Engineer: The target chain ends in a phenylalanine, an aromatic ring at the very tip of the binding site. What protein is this, and what do we start from?

Analyst: It is a RING-type domain-containing protein from Caenorhabditis, possibly just one domain of it, paired with a 91-residue minibinder. All structures and binding effects here are computed, not measured.

Engineer: The target sequence is: MSHQKIIDENQQKSLEIEELQQKNLRLSVKNETNEVKMKQLVDKLANSKLSIDEGNYSTACTSQQEIQCLICGKSIEPGEDQSIRCPLCKRRFHSKCAINWLKEHQQCPACNGKLPKF

The starting binder is: SKKEKVPVQIELDGKDPEDIIEKVVKELSDELPEDVLEEIVEKVRKVLEAVKGLKGLIILIFEVEDGEVKGIQYMADSDELEDKIKEALSS

Predicted structure:
């Protein structure tokens, strides 16, 4: 086997190593980009939840606003209707609607979070 | 297996906890075996002790499977009630 054939094979392996290194770098950047996108989506969902909580606060400060039960689609009348809220998202429902919903489901109808079970 | 969800609504309006428990027993005694009812009452007592002096509304959902309480879910109408119930049921 000539020395030139060995040199050519080593050059080919060096190119393959460099190509694999570039591929690993691109995959690493793609993974980092996907993690940032995932975090941005999680942050958007958290901000929507916080905006709902801040909206309740702002509504209490600026004007009285009727809250709608997502289960039946009707307003929850303060002082007349018994209401309850999800411990996860704090969204309110008529107490009777929540009972009927939870007979058939384990998750909140608003946030789809599985309610804690002890 | 038989699965059943047993809802218990508790209105905290300053009444004696024993009156609340008597109402729970009266509503459930015809629907549940005595040993299941006793376990539900025990958990309700534990929650009532934890929320003593507070007012508001509580819902407990007991998951009963094959004559045993397998789990308890809850909703309440305030942060403080939610925290106290979570602590009571976790211990």
């Amino acid at each position: 086997m000539s020395h030139q054939k060995i040199i050519d094979e080593n050059q080919q392996k060096s190119l393959e190593i460099e190509e694999l290194q570039q591929k690993n770098l691109r995959l690493s950047v793609k993974n980092e980009t996907n993690e940032v996108k995932m975090k941005q989506l999680v942050d958007k969902l958290a901000n929507s939840k916080l905006s709902i909580d801040e909206g309740n606060y702002s509504t209490a400060c600026t004007s009285q606003q009727e809250i709608q039960c997502l289960i039946c689609g009707k307003s929850i009348e303060p002082g007349e209707d018994q209401s309850i809220r999800c411990p996860l998202c704090k969204r309110r429902f008529h107490s009777k609607c929540a009972i009927n919903w939870l007979k058939e489901h384990q998750q909140c109808p608003a946030c789809n979070g599985k309610l804690p079970k002890f | 297996s038989k699965k059943e969800k047993v809802p218990v609504q508790i209105e905290l309006d300053g009444k004696d906890p024993e009156d609340i428990i008597e109402k729970v027993v009266k509503e459930l005694s015809d629907e549940l075996p005595e040993d299941v009812l006793e376990e539900i009452v025990e958990k309700v007592r534990k929650v009532l002790e934890a929320v003593k002096g507070l007012k508001g509304l509580i819902i407990l959902i007991f998951e009963v499977e094959d004559g045993e309480v397998k789990g308890i879910q809850y909703m309440a109408d305030s942060d403080e009630l939610e925290d106290k119930i979570k602590e009571a049921l976790s211990s």

Take E22R, in the binder's first helix, where the glutamate has no steady target contact. Does it help or hurt binding?

Analyst: Neither, by prediction. The arginine makes no steady contact either, so the reversed charge probably sits too far away to matter. The start remains the working design.

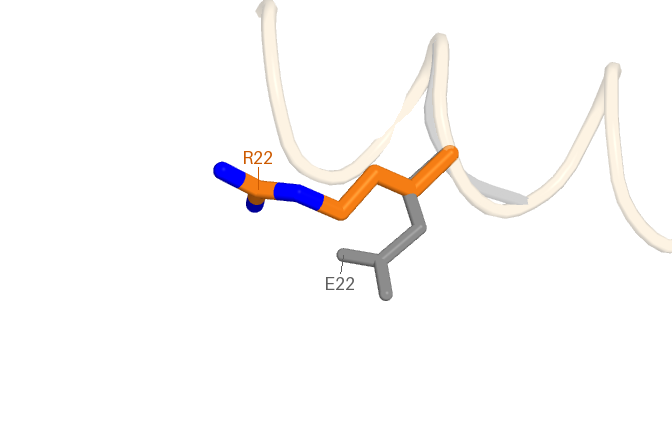
E22R, with no target residue near enough to draw; close-ups show the old side chain in gray, the new in orange and target residues in blue. The close-ups each come from a single predicted structure, whose polar contacts are dashed; the text counts only contacts that most of the models share.

Engineer: I72, in the binder's third strand, forms a backbone hydrogen bond with that terminal phenylalanine, F118. Can I72V out-bind the working design?

Analyst: Yes, it is predicted to, and I72V is carried forward. The backbone bond stays, and the valine also rests against the target's F118. Both side chains are branched and suit a strand, but the smaller one may let the ring settle closer.

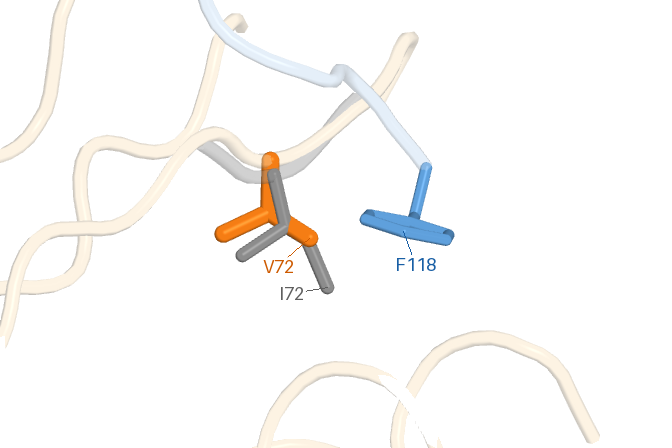
I72V beside the target's F118.

Engineer: K23, in the binder's first helix, has no lasting contact with the target. How does K23V compare with the working design?

Analyst: Its modelled binding is comparable. The valine is also clear of the interface, and the lysine stays.

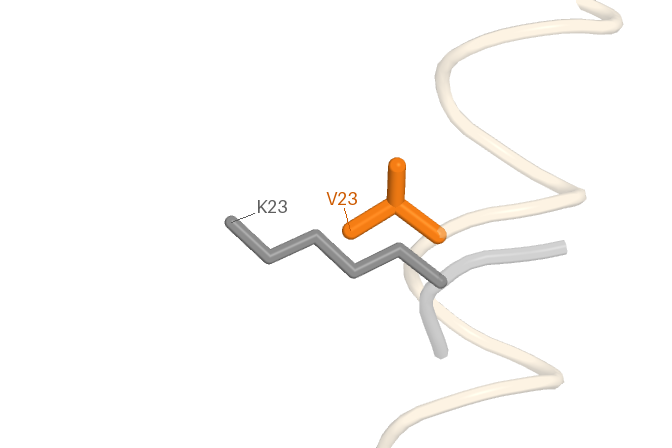
K23V, with no target residue close enough to show.

Engineer: Q9, in the binder's first strand, now only grazes the target's Q82, S95 and I99. Is binding preserved with Q9L?

Analyst: Essentially preserved, the prediction says. Leucine just brushes Q82, apparently burying too little to profit from being hydrophobic. Q9 stays.

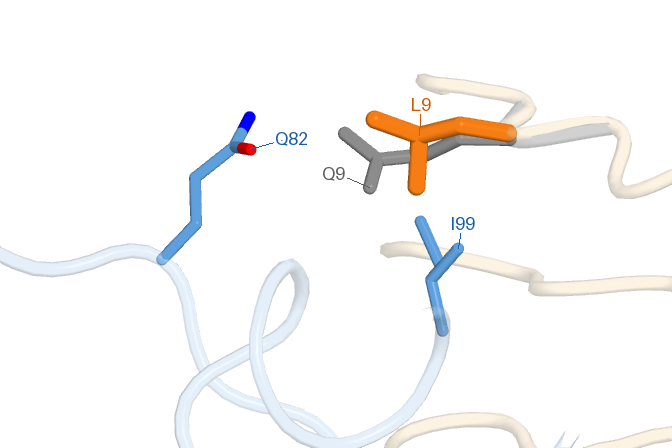
Q9L with the target's Q82 and I99.

Engineer: On the same strand, K5 hydrogen-bonds to the backbone of the target's L102 and H105 and lies against K103. What does K5R do to binding?

Analyst: It is predicted to help, and joins I72V in the working design. Arginine keeps those contacts and adds packing against the target's Q106. Its broad guanidinium group, with several hydrogen-bond donors, plausibly suits the backbone carbonyls where this target helix ends. Meanwhile the binder's V72 loses its packing on F118, so that contact is an uncertain explanation for the earlier gain.

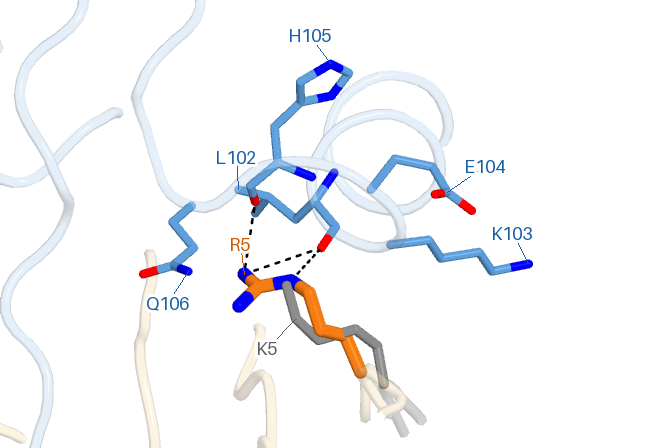
K5R with the target's L102, K103, E104, H105 and Q106.

Engineer: K23V comes up again, now alongside R5, with the lysine still making no steady contact. Can it beat the working design?

Analyst: No, the computed result is a tie. The valine again stays out of contact and is not kept.

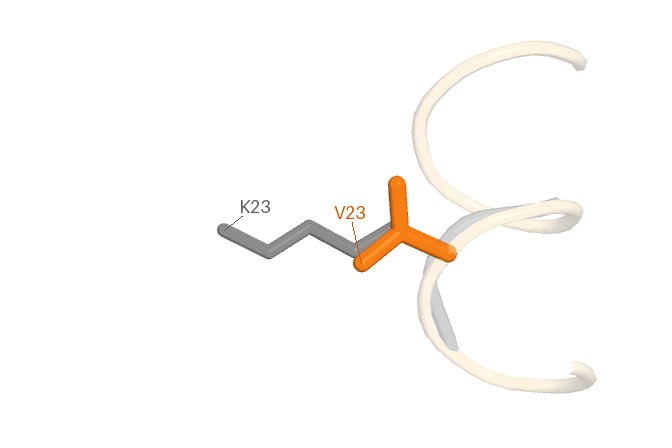
K23V in the updated binder, with no target residue within drawing range.

Engineer: K86, in the binder's third helix, leans on the target's F118. Where does K86R leave us?

Analyst: With comparable predicted binding. Arginine leans on the same ring. Both residues offer a long aliphatic stem and a positive tip, which may make them interchangeable here. K86 stays.

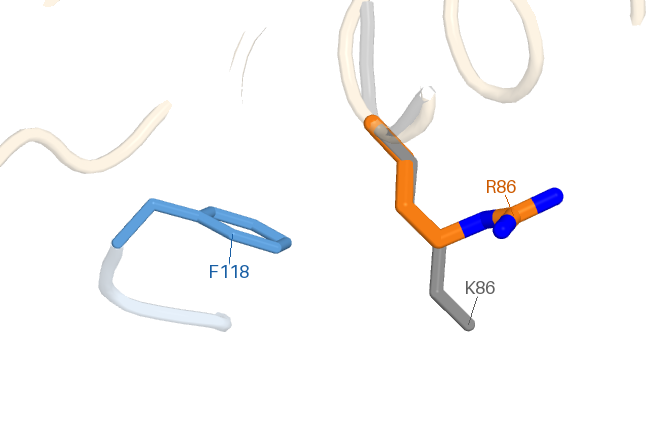
K86R next to the target's F118.

Engineer: L57, in the binder's second strand, packs against the target's I84. Does binding survive L57P?

Analyst: Yes, essentially intact in the model. The proline rests on the target's Q82 instead, and the binder's D77 gains a salt bridge to the target's R92. Proline often disrupts strands, but its place near the start of this one may spare it. The working design keeps leucine.

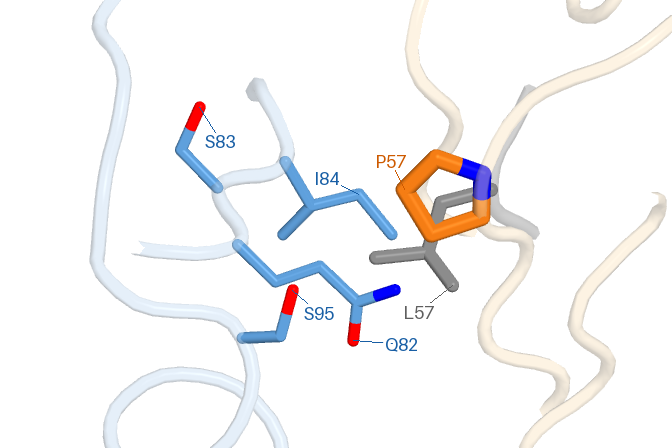
L57P with the target's Q82, S83, I84 and S95.

Engineer: E82, in the binder's third helix, forms salt bridges with the target's R85 and K90 and packs against P87. Does E82D help or hurt?

Analyst: Neither, as computed. Aspartate keeps both bridges and the P87 contact, suggesting that a shorter acid still reaches. The binder's V72 regains its packing on F118, and its S78 gains a backbone hydrogen bond to the target's R85, without evident benefit. E82 stays.

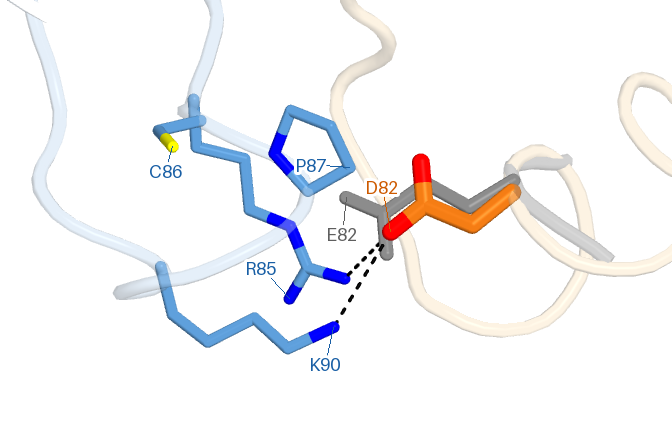
E82D with the target's R85, C86, P87 and K90.

Engineer: Can E82R, replacing that same bridging glutamate, outdo the working design?

Analyst: No, its predicted binding falls short. Arginine packs against the target's P87 and hydrogen-bonds to its backbone, but both salt bridges go, and a positive charge now sits near the target's K90. Elsewhere, the binder's Y74 loses contact with P87 and its M75 with the target's F93, while its D77 gains contact with the target's I84. Since aspartate is tolerated, charge seems to matter more than length here. The mutation is dropped.

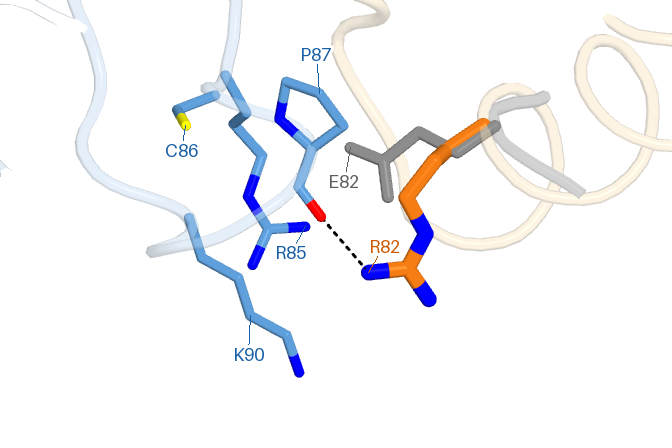
E82R with the target's R85, C86, P87 and K90.

Engineer: E11, in the binder's first strand, hydrogen-bonds to the target's Q82. How does E11R measure up?

Analyst: It is expected to bind about as well. Arginine only skims Q82, so the hydrogen bond goes at no apparent cost. E11 remains.

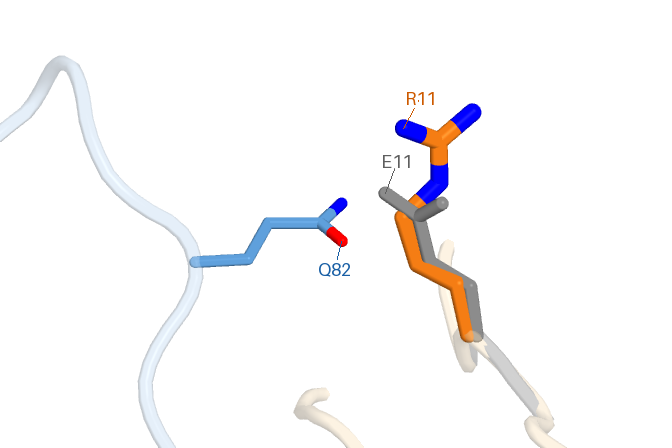
E11R near the target's Q82.

Engineer: Is binding maintained when E11T replaces that hydrogen-bonding glutamate?

Analyst: Yes, the prediction is essentially unchanged, and glutamate stays. Threonine also makes only glancing contact with the target's Q82. With acidic, basic and small neutral side chains faring alike, this bond probably contributes little, perhaps because water competes for it.

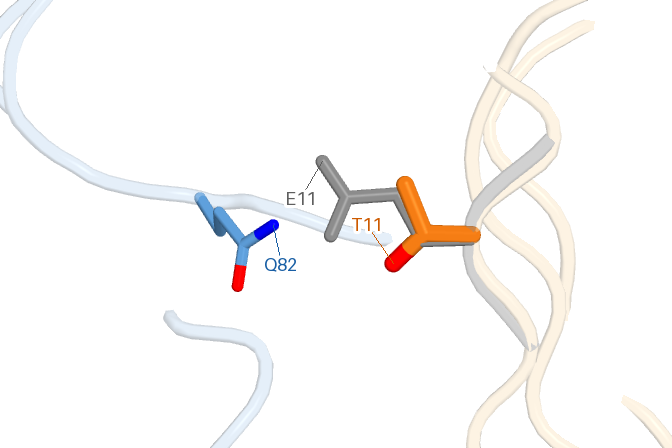
E11T near the target's Q82.

Engineer: S78, in the loop before the binder's third helix, hardly touches the target's R85. Is S78Y a help or a hindrance?

Analyst: Neither, in the model. Tyrosine could stack against an arginine, but here it scarcely meets R85. The salt bridge between the binder's D77 and the target's R92 appears again, with no net gain. S78 stays.

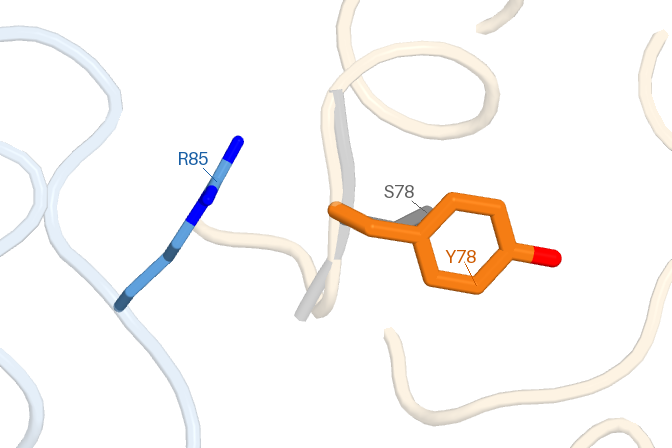
S78Y near the target's R85.

Engineer: E63, in the binder's second strand, lies along the target's K117 and forms a salt bridge with it. Can E63Q bind more strongly than the working design?

Analyst: No, they are predicted to tie, so E63 stays. Glutamine keeps the packing and hydrogen-bonds to K117, while the binder's L57 picks up contact with the target's Q82. A neutral polar partner seems sufficient for this lysine.

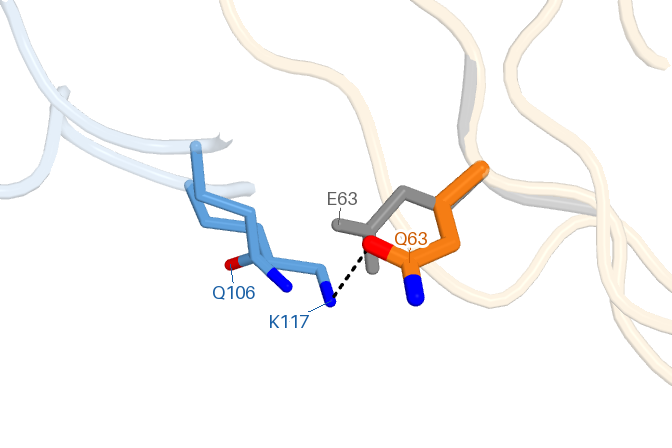
E63Q with the target's Q106 and K117.

Engineer: M75, in the binder's third strand, nestles among the target's I84, R85, C86, F93, L102 and L115. How does M75E compare?

Analyst: Its predicted binding is far worse, and methionine stays. No reliable pose emerges, so there are no new contacts to describe. The likely cause is that flexible, nonpolar methionine fills a largely hydrophobic pocket, where a carboxylate would pay heavily for shedding its water.

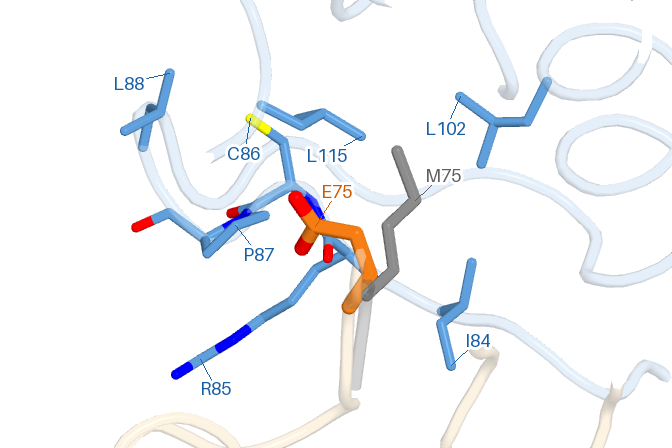
M75E laid onto the working design's pose, with the target's I84, R85, C86, P87, L88, L102 and L115.

Engineer: I59, in the binder's second strand, packs against the target's I84 and I99. Does binding hold up with I59V?

Analyst: Yes, it is essentially preserved in the prediction. Valine touches both isoleucines, so the missing carbon seems dispensable. I59 is retained.

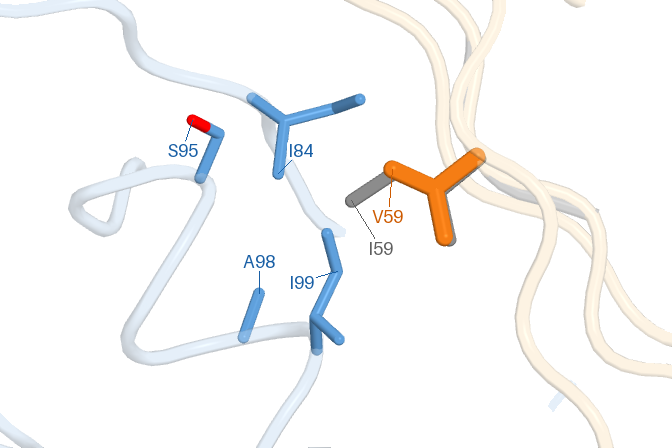
I59V with the target's I84, S95, A98 and I99.

Engineer: Which design comes out best overall?

Analyst: The one carrying K5R+I72V. It is predicted to bind far better than the start, with a confidently modelled interface. Its sequence is: SKKERVPVQIELDGKDPEDIIEKVVKELSDELPEDVLEEIVEKVRKVLEAVKGLKGLIILIFEVEDGEVKGVQYMADSDELEDKIKEALSS

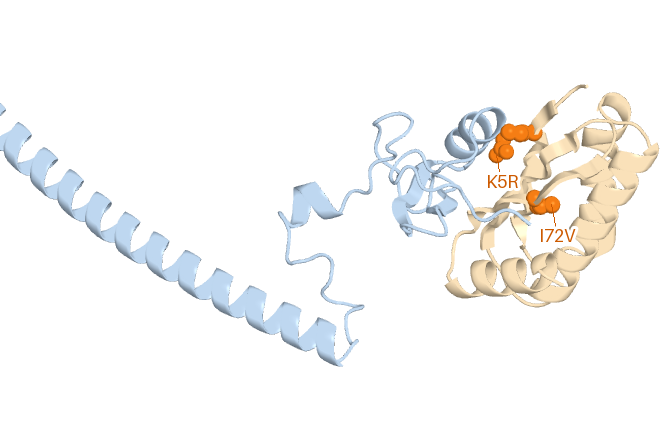
The final complex, with the target in pale blue, the binder in pale orange and the side chains that differ from the start as orange spheres.

Engineer: So what does this target want from a binder?

Analyst: The predictions favor a binder strand anchored by backbone hydrogen bonds, from positions 72 and 76 to the target's F118 and R85. Between them, position 75 needs to fill the hydrophobic pocket, as methionine does. Valine is favored over isoleucine at 72, and arginine over lysine at 5, facing the backbone of the target's L102 and H105. Position 82 suits either acid, opposite the target's R85 and K90.

Isoleucine or valine at 59 covers the target's I84 and I99. The binder's Y74, K86, L89 and S90 surround F118, though only 86 is varied, and it accepts arginine. Binder positions 9, 11, 22, 23, 57, 63 and 78 tolerate the mutations tried, and extra contacts do not by themselves improve predicted binding. The predictions argue against a positive charge at 82 and, most strongly, against an acid in the pocket at 75.